# Redesigning a nanobody against a type 1 pili tip component

The surface this nanobody covers is made of helices, short strands and the loops that join them. It belongs to a type 1 pili tip component from Gammaproteobacteria and mixes hydrophobic side chains with acidic and basic ones.

Target sequence: MTSNLIKNMLADWEQKSTNAKEQVSTSIVLNKADLIKVDALAESYQLPAADLLANLINTALREVEVQIPYVAGTRVIRTEEGDPIYEDIGRTPGYLAAKARLKSGS

Starting nanobody, a VHH of 124 residues: QVQLVESGGSLVQPGGSLRLSCAASGRTFYILSMGWFRQAPGKEREFVAAILLPGPITNYADSAKGRFTLSRDNTKNTVYLQMNSLKPDDTAVYYCAAEDDLTVSSSESDYDYWGQGTQVTVSS

In silico complex, binder last:
Amino acid sequence: MTSNLIKNMLADWEQKSTNAKEQVSTSIVLNKADLIKVDALAESYQLPAADLLANLINTALREVEVQIPYVAGTRVIRTEEGDPIYEDIGRTPGYLAAKARLKSGS
Amino acid sequence: QVQLVESGGSLVQPGGSLRLSCAASGRTFYILSMGWFRQAPGKEREFVAAILLPGPITNYADSAKGRFTLSRDNTKNTVYLQMNSLKPDDTAVYYCAAEDDLTVSSSESDYDYWGQGTQVTVSS
């Protein structure tokens, strides 16, 4: 399945948009080969490499959230329309709790 | 790119029940959460409930717990709010909200997509 997120991102780049929001600076270490790809894409699309990289990271994180699986446990926690709904024993509960904590703090 | 249409709002007597619906259309593949907010006259909009579309996670405002139940039909990109034991204080315009982030947040700023609202009136 081809991700529509990447397709939409490339369409935005054709229109010189990376959809920047509230930003902070941080330092990261990248594989040299990956940085070459980022710089080449930035040159090809005529966008600042930093903006393109931030947009790539945002797009990947959105896809990560789409792909985190619901892992059903054995305990029924409620019913919906008569169907049992099982506890999520995967990564989602911890991820949501961590996001909420980090948003309310620093 | 995403449109939300609420329905089901009506005039009911105290103690009555209503079922609200919110259908999402457009580019819905990446919508991961849906929920409900409400706004009474002269008040700020407040959280009612939210549900993740993948998996079981929900969040309910204290005022909704025990009386209101979210459910979903992912084949129709639709969520429902079953409201029981309605009180005059539940009178409000009810807004459907949706987000392409994985969230059941009670903060309205965490939701990018909004419907036009449906009026619920609980009157004796």
């Amino acid at each position: 399945m081809t991700s529509n997120l990447i397709k939409n991102m490339l369409a935005d780049w054709e229109q010189k948009s990376t959809n920047a929001k509230e930003q902070v600076s941080t330092s990261i270490v990248l594989n040299k080969a990956d940085l070459i790809k980022v710089d080449a894409l930035a040159e090809s699309y005529q966008l600042p490499a930093a903006d393109l990289l931030a947009n790539l990271i945002n797009t990947a994180l959105r896809e990560v959230e789409v792909q985190i699986p619901y892992v059903a446990g054995t305990r029924v926690i409620r019913t919906e329309e008569g169907d049992p709904i099982y506890e999520d024993i995967g990564r989602t509960p911890g991820y949501l709790a961590a996001k909420a904590r980090l948003k309310s703090g620093s | 790119q995403v449109q939300l249409v609420e329905s089901g709002g009506s005039l009911v007597q105290p103690g009555g029940s209503l079922r609200l619906s919110c259908a999402a259309s457009g580019r819905t593949f990446y919508i991961l959460s849906m929920g409900w907010f409400r706004q009474a006259p002269g008040k700020e909009r407040e959280f009612v409930a939210a549900i993740l579309l993948p998996g079981p996670i929900t969040n309910y405002a204290d005022s909704a717990k025990g009386r209101f139940t979210l459910s979903r039909d992912n084949t129709k990109n639709t969520v429902y709010l079953q409201m029981n034991s309605l009180k005059p204080d539940d009178t409000a315009v009810y807004y459907c909200a949706a987000e392409d982030d994985l969230t059941v947040s009670s903060s309205e700023s965490d939701y990018d997509y909004w419907g036009q609202g449906t009026q619920v009136t609980v009157s004796s």

Residues are numbered sequentially along each chain, not by an antibody scheme. All structures and binding outcomes here are computed, not measured. Each variant is built from and compared with the incumbent, the best design so far, and every change is in the binder.

## L32R

L32R, in CDR1, is predicted to be neutral, and the starting design remains the incumbent. Leucine lies against target E65 and V66, on a helix. Arginine keeps the V66 contact, plausibly through the hydrocarbon part of its side chain, but forms no salt bridge with E65. A nearby opposite charge does not guarantee an ion pair.

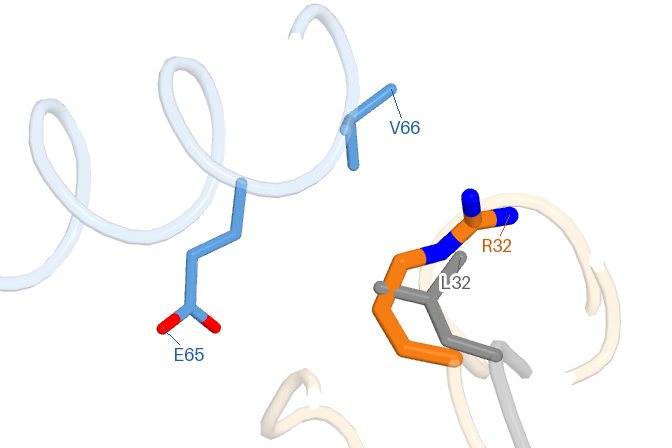
L32R beside target E65 and V66, with the old side chain in gray, the new one in orange and target residues in blue. Each close-up shows one of several predicted models, with close polar atoms joined by dashes; the discussion ignores those that don't recur across predictions.

## D101E

The CDR3 change D101E is predicted to be beneficial, and this variant becomes the incumbent. Aspartate sits near the like charge of target E65 with no positive partner. Glutamate is still near E65, but forms a salt bridge with target K99. Its extra methylene probably supplies the necessary reach, outweighing the loss of packing between binder L102 and target L96.

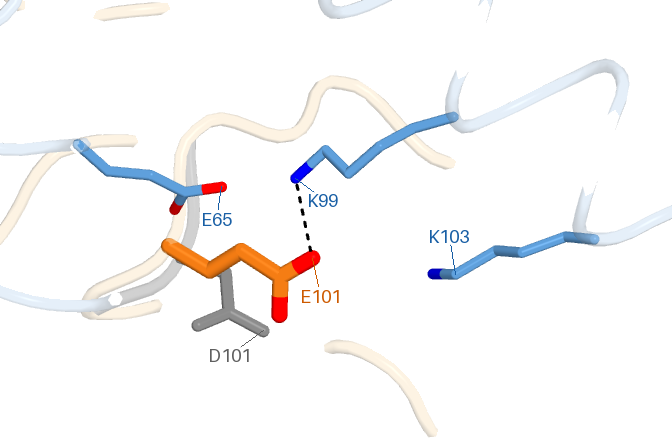
D101E with target E65, K99 and K103.

## L32V

With L32V, predicted binding is much weaker, so leucine stays. Valine only grazes target V66 and no longer rests on E65. Nearby, binder F29 shifts from target V66 to N4, and binder Y30 loses a hydrogen bond to the backbone of target L5. Since arginine is tolerated here and valine is not, the position appears to need length more than overall hydrophobicity.

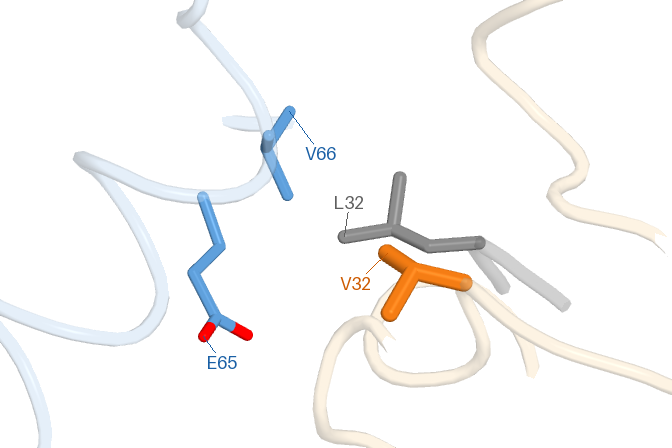
L32V with target E65 and V66.

## I51E + I57N + L102F

The combination I51E + I57N + L102F ranks far lower and is discarded. In the incumbent, CDR2 residue I51 brushes target R78 and E80, I57 lies on target T92, P93 and L96, and CDR3 residue L102 fits against target E65 and Y95. The variant cannot be placed on the target reliably. Added charge, lost hydrophobic packing or a bulky ring could each be responsible.

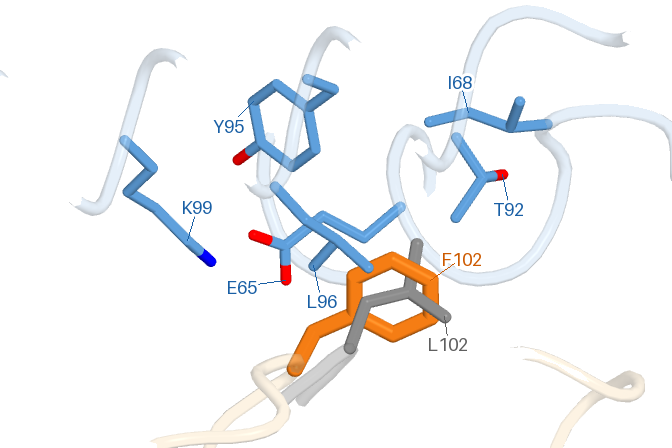
L102F with target E65, I68, T92, Y95, L96 and K99.

## D110E

D110E leaves the ranking essentially unchanged and is not kept. This CDR3 aspartate already forms a salt bridge with target K103; glutamate preserves it and also leans against the lysine. Lengthening an acid seems to add little when the shorter one already reaches its partner.

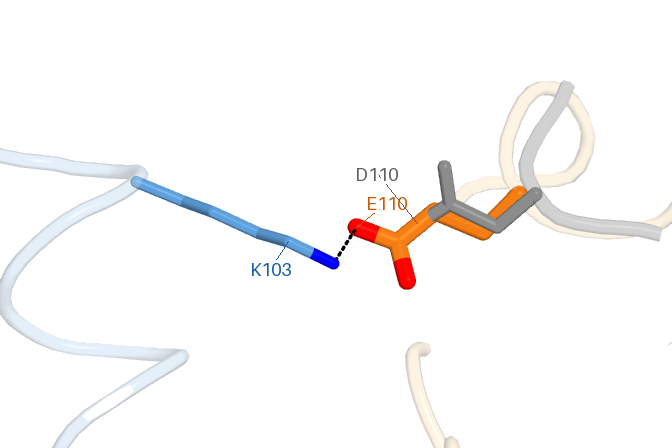
D110E with target K103.

## R27K + I51V + P56K

Together, R27K + I51V + P56K are predicted to bind worse, and the incumbent stands. The first two changes remove faint contacts, with target N8 and with target R78 and E80 respectively. In CDR2, P56 nestles among target Y70, I77, Y86, E87 and D88. Lysine keeps the backbone hydrogen bond to target R78 but packs only against Y70 and I85. The salt bridge from binder R19 to target E81 also disappears. Reduced packing at position 56 is a plausible cause, though it is not isolated here.

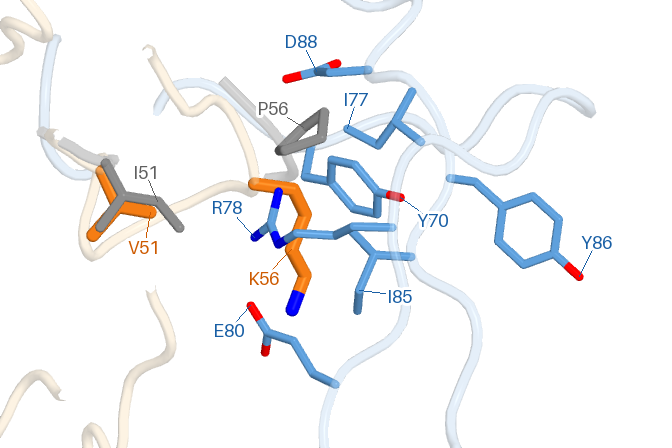
P56K and I51V with target Y70, I77, R78, E80, I85, Y86 and D88.

## G55S

For G55S the predicted effect is positive, and the change is carried forward. This CDR2 glycine makes only glancing contact with target Y70, whereas serine forms a hydrogen bond with target D88. Next door, binder P56 trades contacts with target E87 and D88 for one with I85. A hydroxyl suits a carboxylate partner, and the new bond probably accounts for the gain.

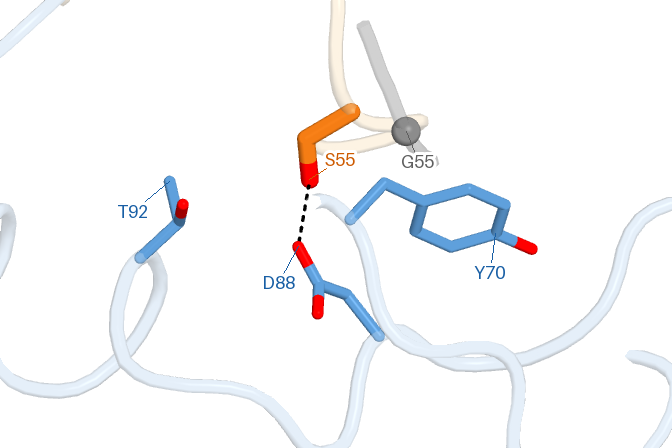
G55S with target Y70, D88 and T92.

## P54K + D100E + T103D

The variant P54K + D100E + T103D ranks higher and becomes the incumbent. In CDR2, a proline that skims target Y70 gives way to a lysine that hydrogen-bonds to the backbone of target V66. In CDR3, E100 preserves the salt bridge that aspartate makes with target R62. Binder position 103 exchanges a marginal contact with target L96 for a salt bridge with target K103.

Elsewhere, binder L102 gains packing against target T92 and L96, while binder D110 and D112 lose their salt bridges with target K103 and K21. The new polar contacts may explain the net gain, but no single change can be credited.

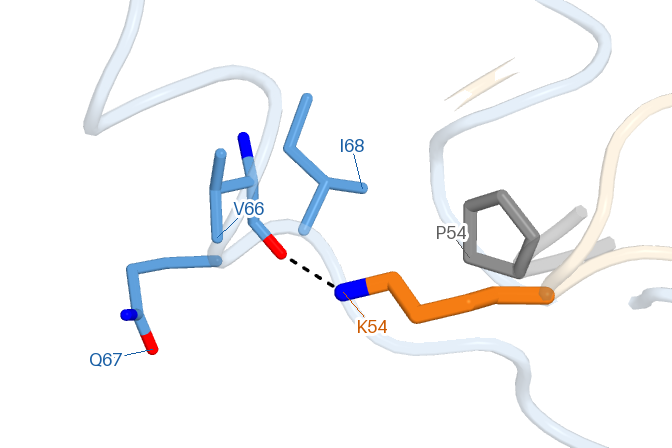
P54K with target V66, Q67 and I68.

## Y30F

The predicted effect of Y30F is negligible, and tyrosine is retained. In CDR1 it hydrogen-bonds to target S3 and the backbone of N4, and rests on N4, L5 and V66. Phenylalanine gives up the hydrogen bonds and the V66 contact but still covers N4 and L5. The ring therefore seems to matter more than the hydroxyl, whose bonds may only replace ones to water.

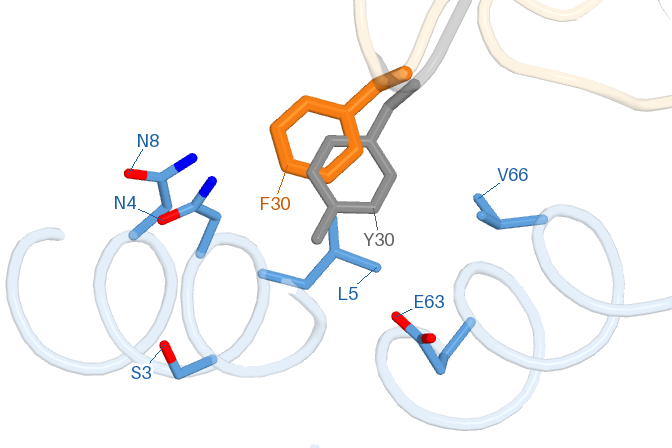
Y30F with target S3, N4, L5, N8, E63 and V66.

## S55E + L102F + D103K

S55E + L102F + D103K is predicted to be strongly deleterious and is dropped. No dependable binding geometry emerges, so only the old contacts offer clues. Glutamate replaces the hydrogen-bond partner of target D88, and lysine replaces the acid paired with target K103, inviting repulsion at both sites. Phenylalanine must also fit where leucine meets target E65, T92, Y95 and L96. The separate costs remain unknown.

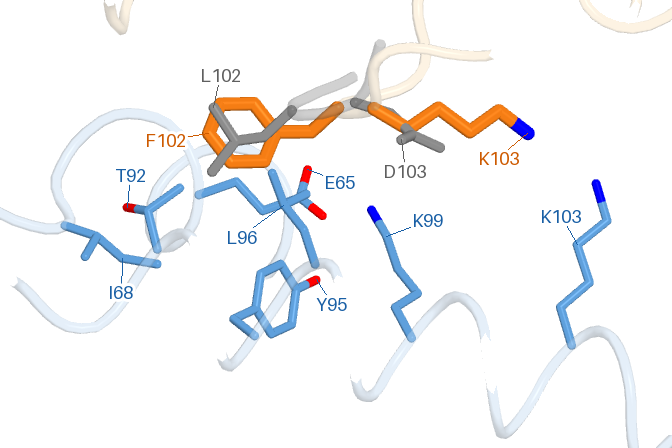
Binder changes L102F and D103K with target E65, I68, T92, Y95, L96, K99 and K103.

## L52S

L52S is predicted to bind worse, so the incumbent is unchanged. This CDR2 leucine touches target T92 and L96 only lightly, and serine makes no lasting contact. Binder K54 and S55 pick up some packing, but binder E101 moves away from target E65 and loses a salt bridge that it makes with target K103 in the incumbent. Leucine may help position the binding loops, a role that its direct contacts would understate.

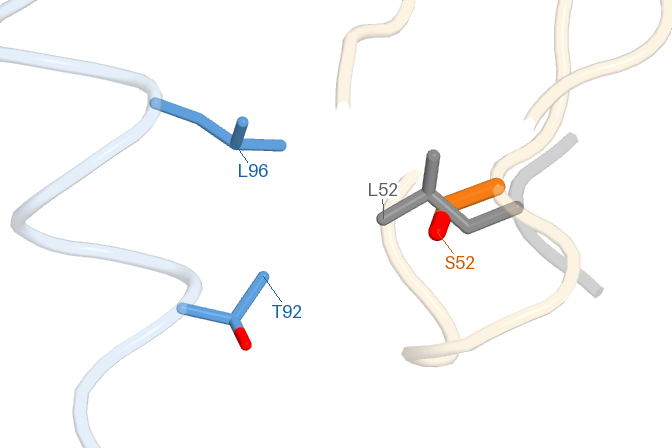
L52S with target T92 and L96.

## S33A

The CDR1 change S33A is predicted to be neutral and is set aside. Neither serine nor alanine makes persistent contact with the target, so removing the hydroxyl takes away no interaction across the interface.

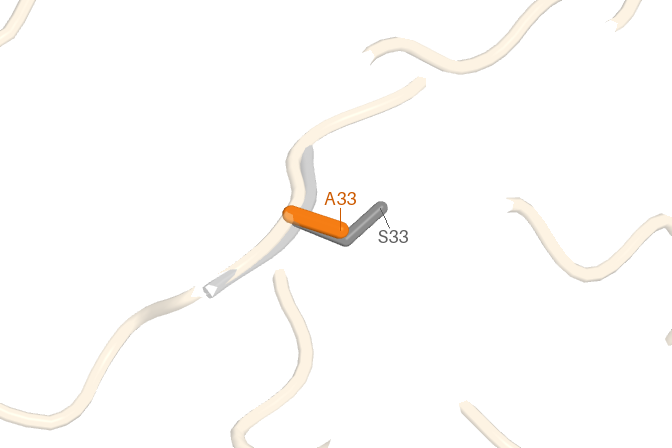
Close-up of S33A, with no target residue near enough to draw.

## S109G

S109G ranks level with the incumbent and is not adopted. This CDR3 position stays clear of the target with either residue. Glycine can make a loop more flexible, but no cost is apparent here.

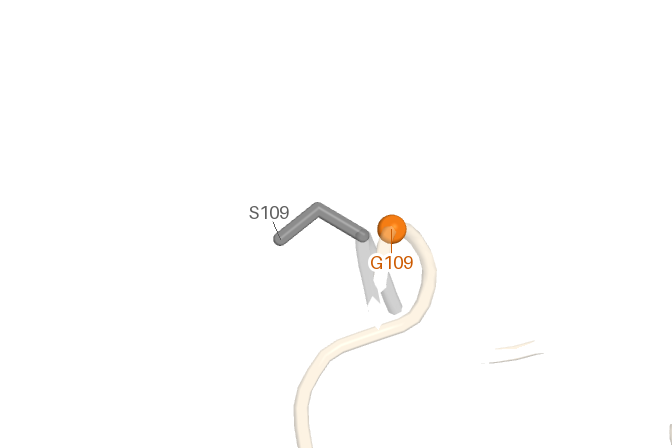
Close-up of S109G, with the target too distant to show.

## P56F

P56F ranks lower, and proline stays. Proline fits against target Y70, I77 and I85 while its backbone hydrogen-bonds to target R78. Phenylalanine retains Y70 and I85 but loses I77 and the backbone bond. Its neighbors suffer too: binder S55 loses its hydrogen bond to target D88, and binder I57 lifts off target T92. The larger ring probably displaces the loop, suggesting that shape counts for more than hydrophobic area here.

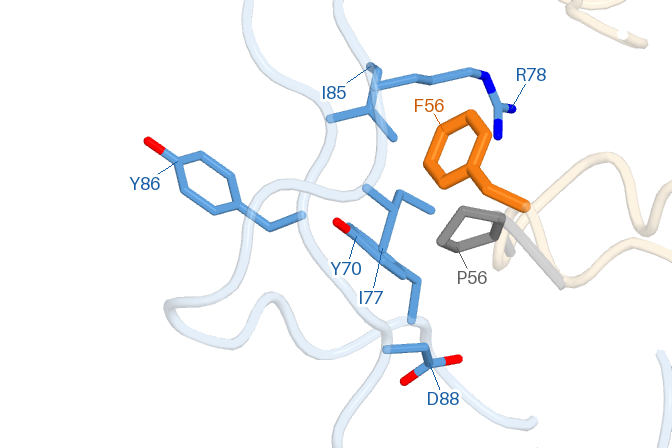
P56F with target Y70, I77, R78, I85, Y86 and D88.

## S107D

With S107D, predicted binding is about the same, and the incumbent is kept. Neither side chain at this CDR3 position engages the target consistently. Unlike the acids at binder positions 100, 101 and 103, the new aspartate finds no basic partner there.

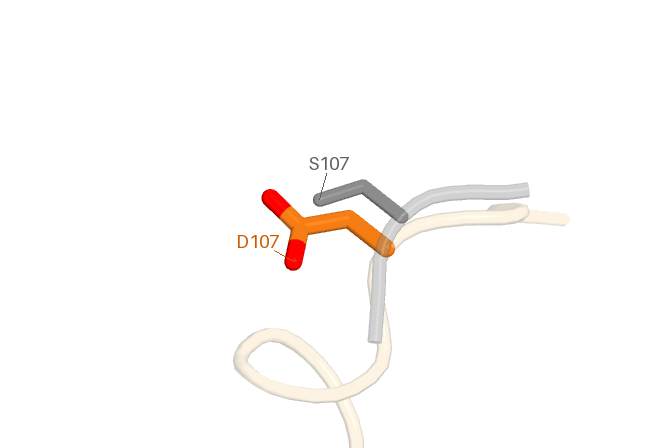
Close-up of S107D, with no target residue in range.

## I31V

I31V is predicted to be neutral, and isoleucine remains. Although it lies between the contacting CDR1 residues Y30 and L32, position 31 has no stable contact with the target before or after the change. Trimming a methyl group appears harmless.

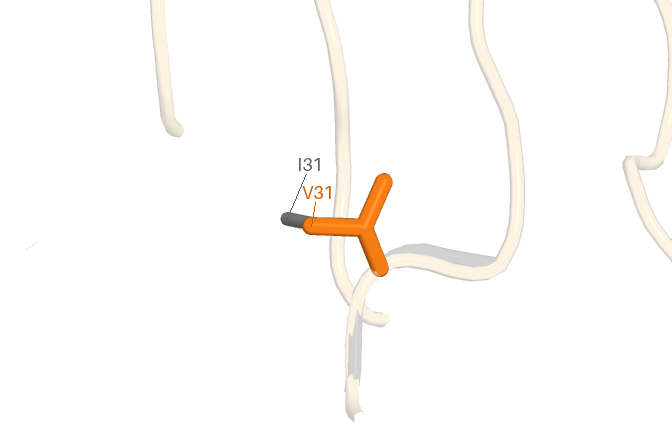
Close-up of I31V, without any target residue close enough to include.

## F29D

F29D ranks about the same and is not carried forward. The CDR1 phenylalanine rests on target V66, whereas aspartate merely brushes target M1. So drastic a change in chemistry with so little effect suggests that this contact is peripheral.

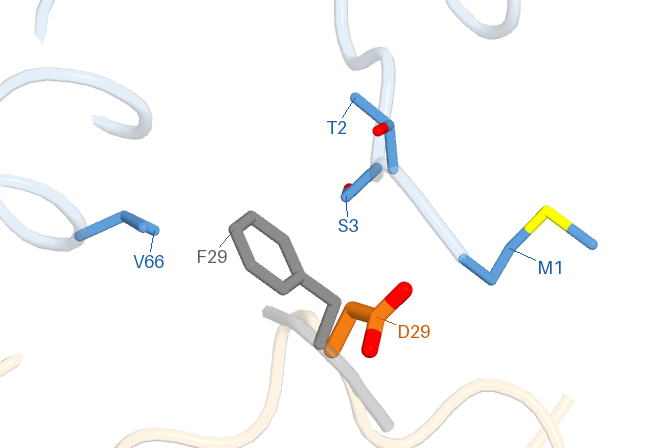
F29D with target M1, T2, S3 and V66.

## L52R + P56D + D103S

For L52R + P56D + D103S the predicted effect is strongly negative, and the variant is rejected. Its position on the target is too uncertain to assign contacts. Judging from the incumbent, it puts a positive charge near target T92 and L96, places an acid against target Y70, I77 and I85, and removes a partner of target K103. Charges are costly to bury, but the blame cannot be divided among these changes.

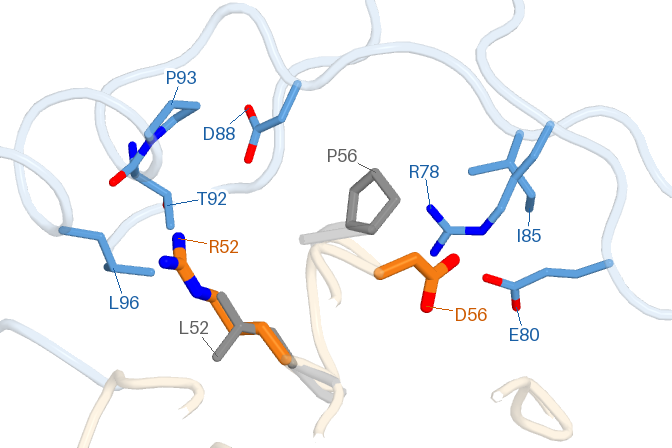
P56D and L52R laid onto the incumbent's pose, with target R78, E80, I85, D88, T92, P93 and L96.

## I51V + P56A + D103T

With I51V + P56A + D103T, predicted binding is weaker, and the incumbent holds. V51 still grazes target R78 but no longer E80. A56 keeps the backbone hydrogen bond to target R78 and the contact with I77, but loses Y70 and I85. Binder T103 and E101 form no salt bridge with target K103, although binder D110 regains one. Thinner packing and poorer charge pairing may both contribute.

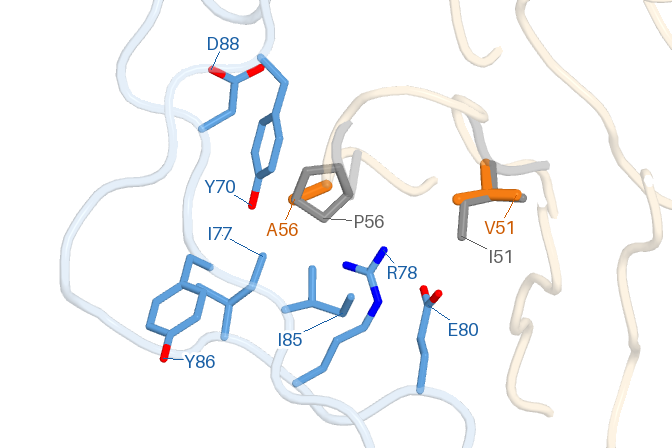
P56A and I51V with target Y70, I77, R78, E80, I85, Y86 and D88.

## The final design

The best design carries P54K + G55S + D100E + D101E + T103D. It ranks far higher than the starting nanobody, and its interface is predicted with confidence.

Final sequence: QVQLVESGGSLVQPGGSLRLSCAASGRTFYILSMGWFRQAPGKEREFVAAILLKSPITNYADSAKGRFTLSRDNTKNTVYLQMNSLKPDDTAVYYCAAEEELDVSSSESDYDYWGQGTQVTVSS

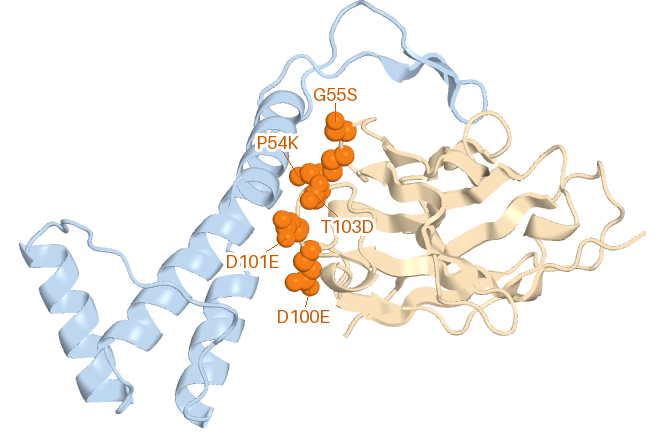
The whole final complex, with the target in pale blue, the binder in pale orange and side chains that differ from the start as orange spheres.

## What this target wants from a binder

The predictions favor acidic CDR3 side chains that reach the target's basic helical residues. Binder E100 pairs with target R62, E101 with K99 and K103, and D103 with K103; of these changes, only the lengthening at 101 is shown to help by itself. Among them, binder L102 packs against target E65, T92, Y95 and L96 and makes backbone hydrogen bonds to E65 and K99. Both variants with phenylalanine there rank far lower, though each carries other changes.

In CDR2, the predictions favor a small hydrogen-bond donor at 55 for target D88, and proline at 56 for target Y70, I77 and I85. Every variant replacing that proline ranks lower, although only phenylalanine is tested alone. Leucine is preferred to serine at 52. Binder K54 bonds to the backbone of target V66 and binder I57 covers target T92, P93 and L96, but neither is tested separately.

In CDR1, position 32 appears to need enough length to reach target V66, and either tyrosine or phenylalanine at 30 can cover target N4 and L5. Framework residues R19, S71 and R72 add polar contacts with target E80 and E81, whose importance is untested. The changes tried at binder positions 29, 31, 33, 107, 109 and 110 make little difference.

The predictions argue against shortening the leucines at 32 and 52 and against crowding position 56. More tentatively, they also discourage placing charges on hydrophobic patches or opposite like charges.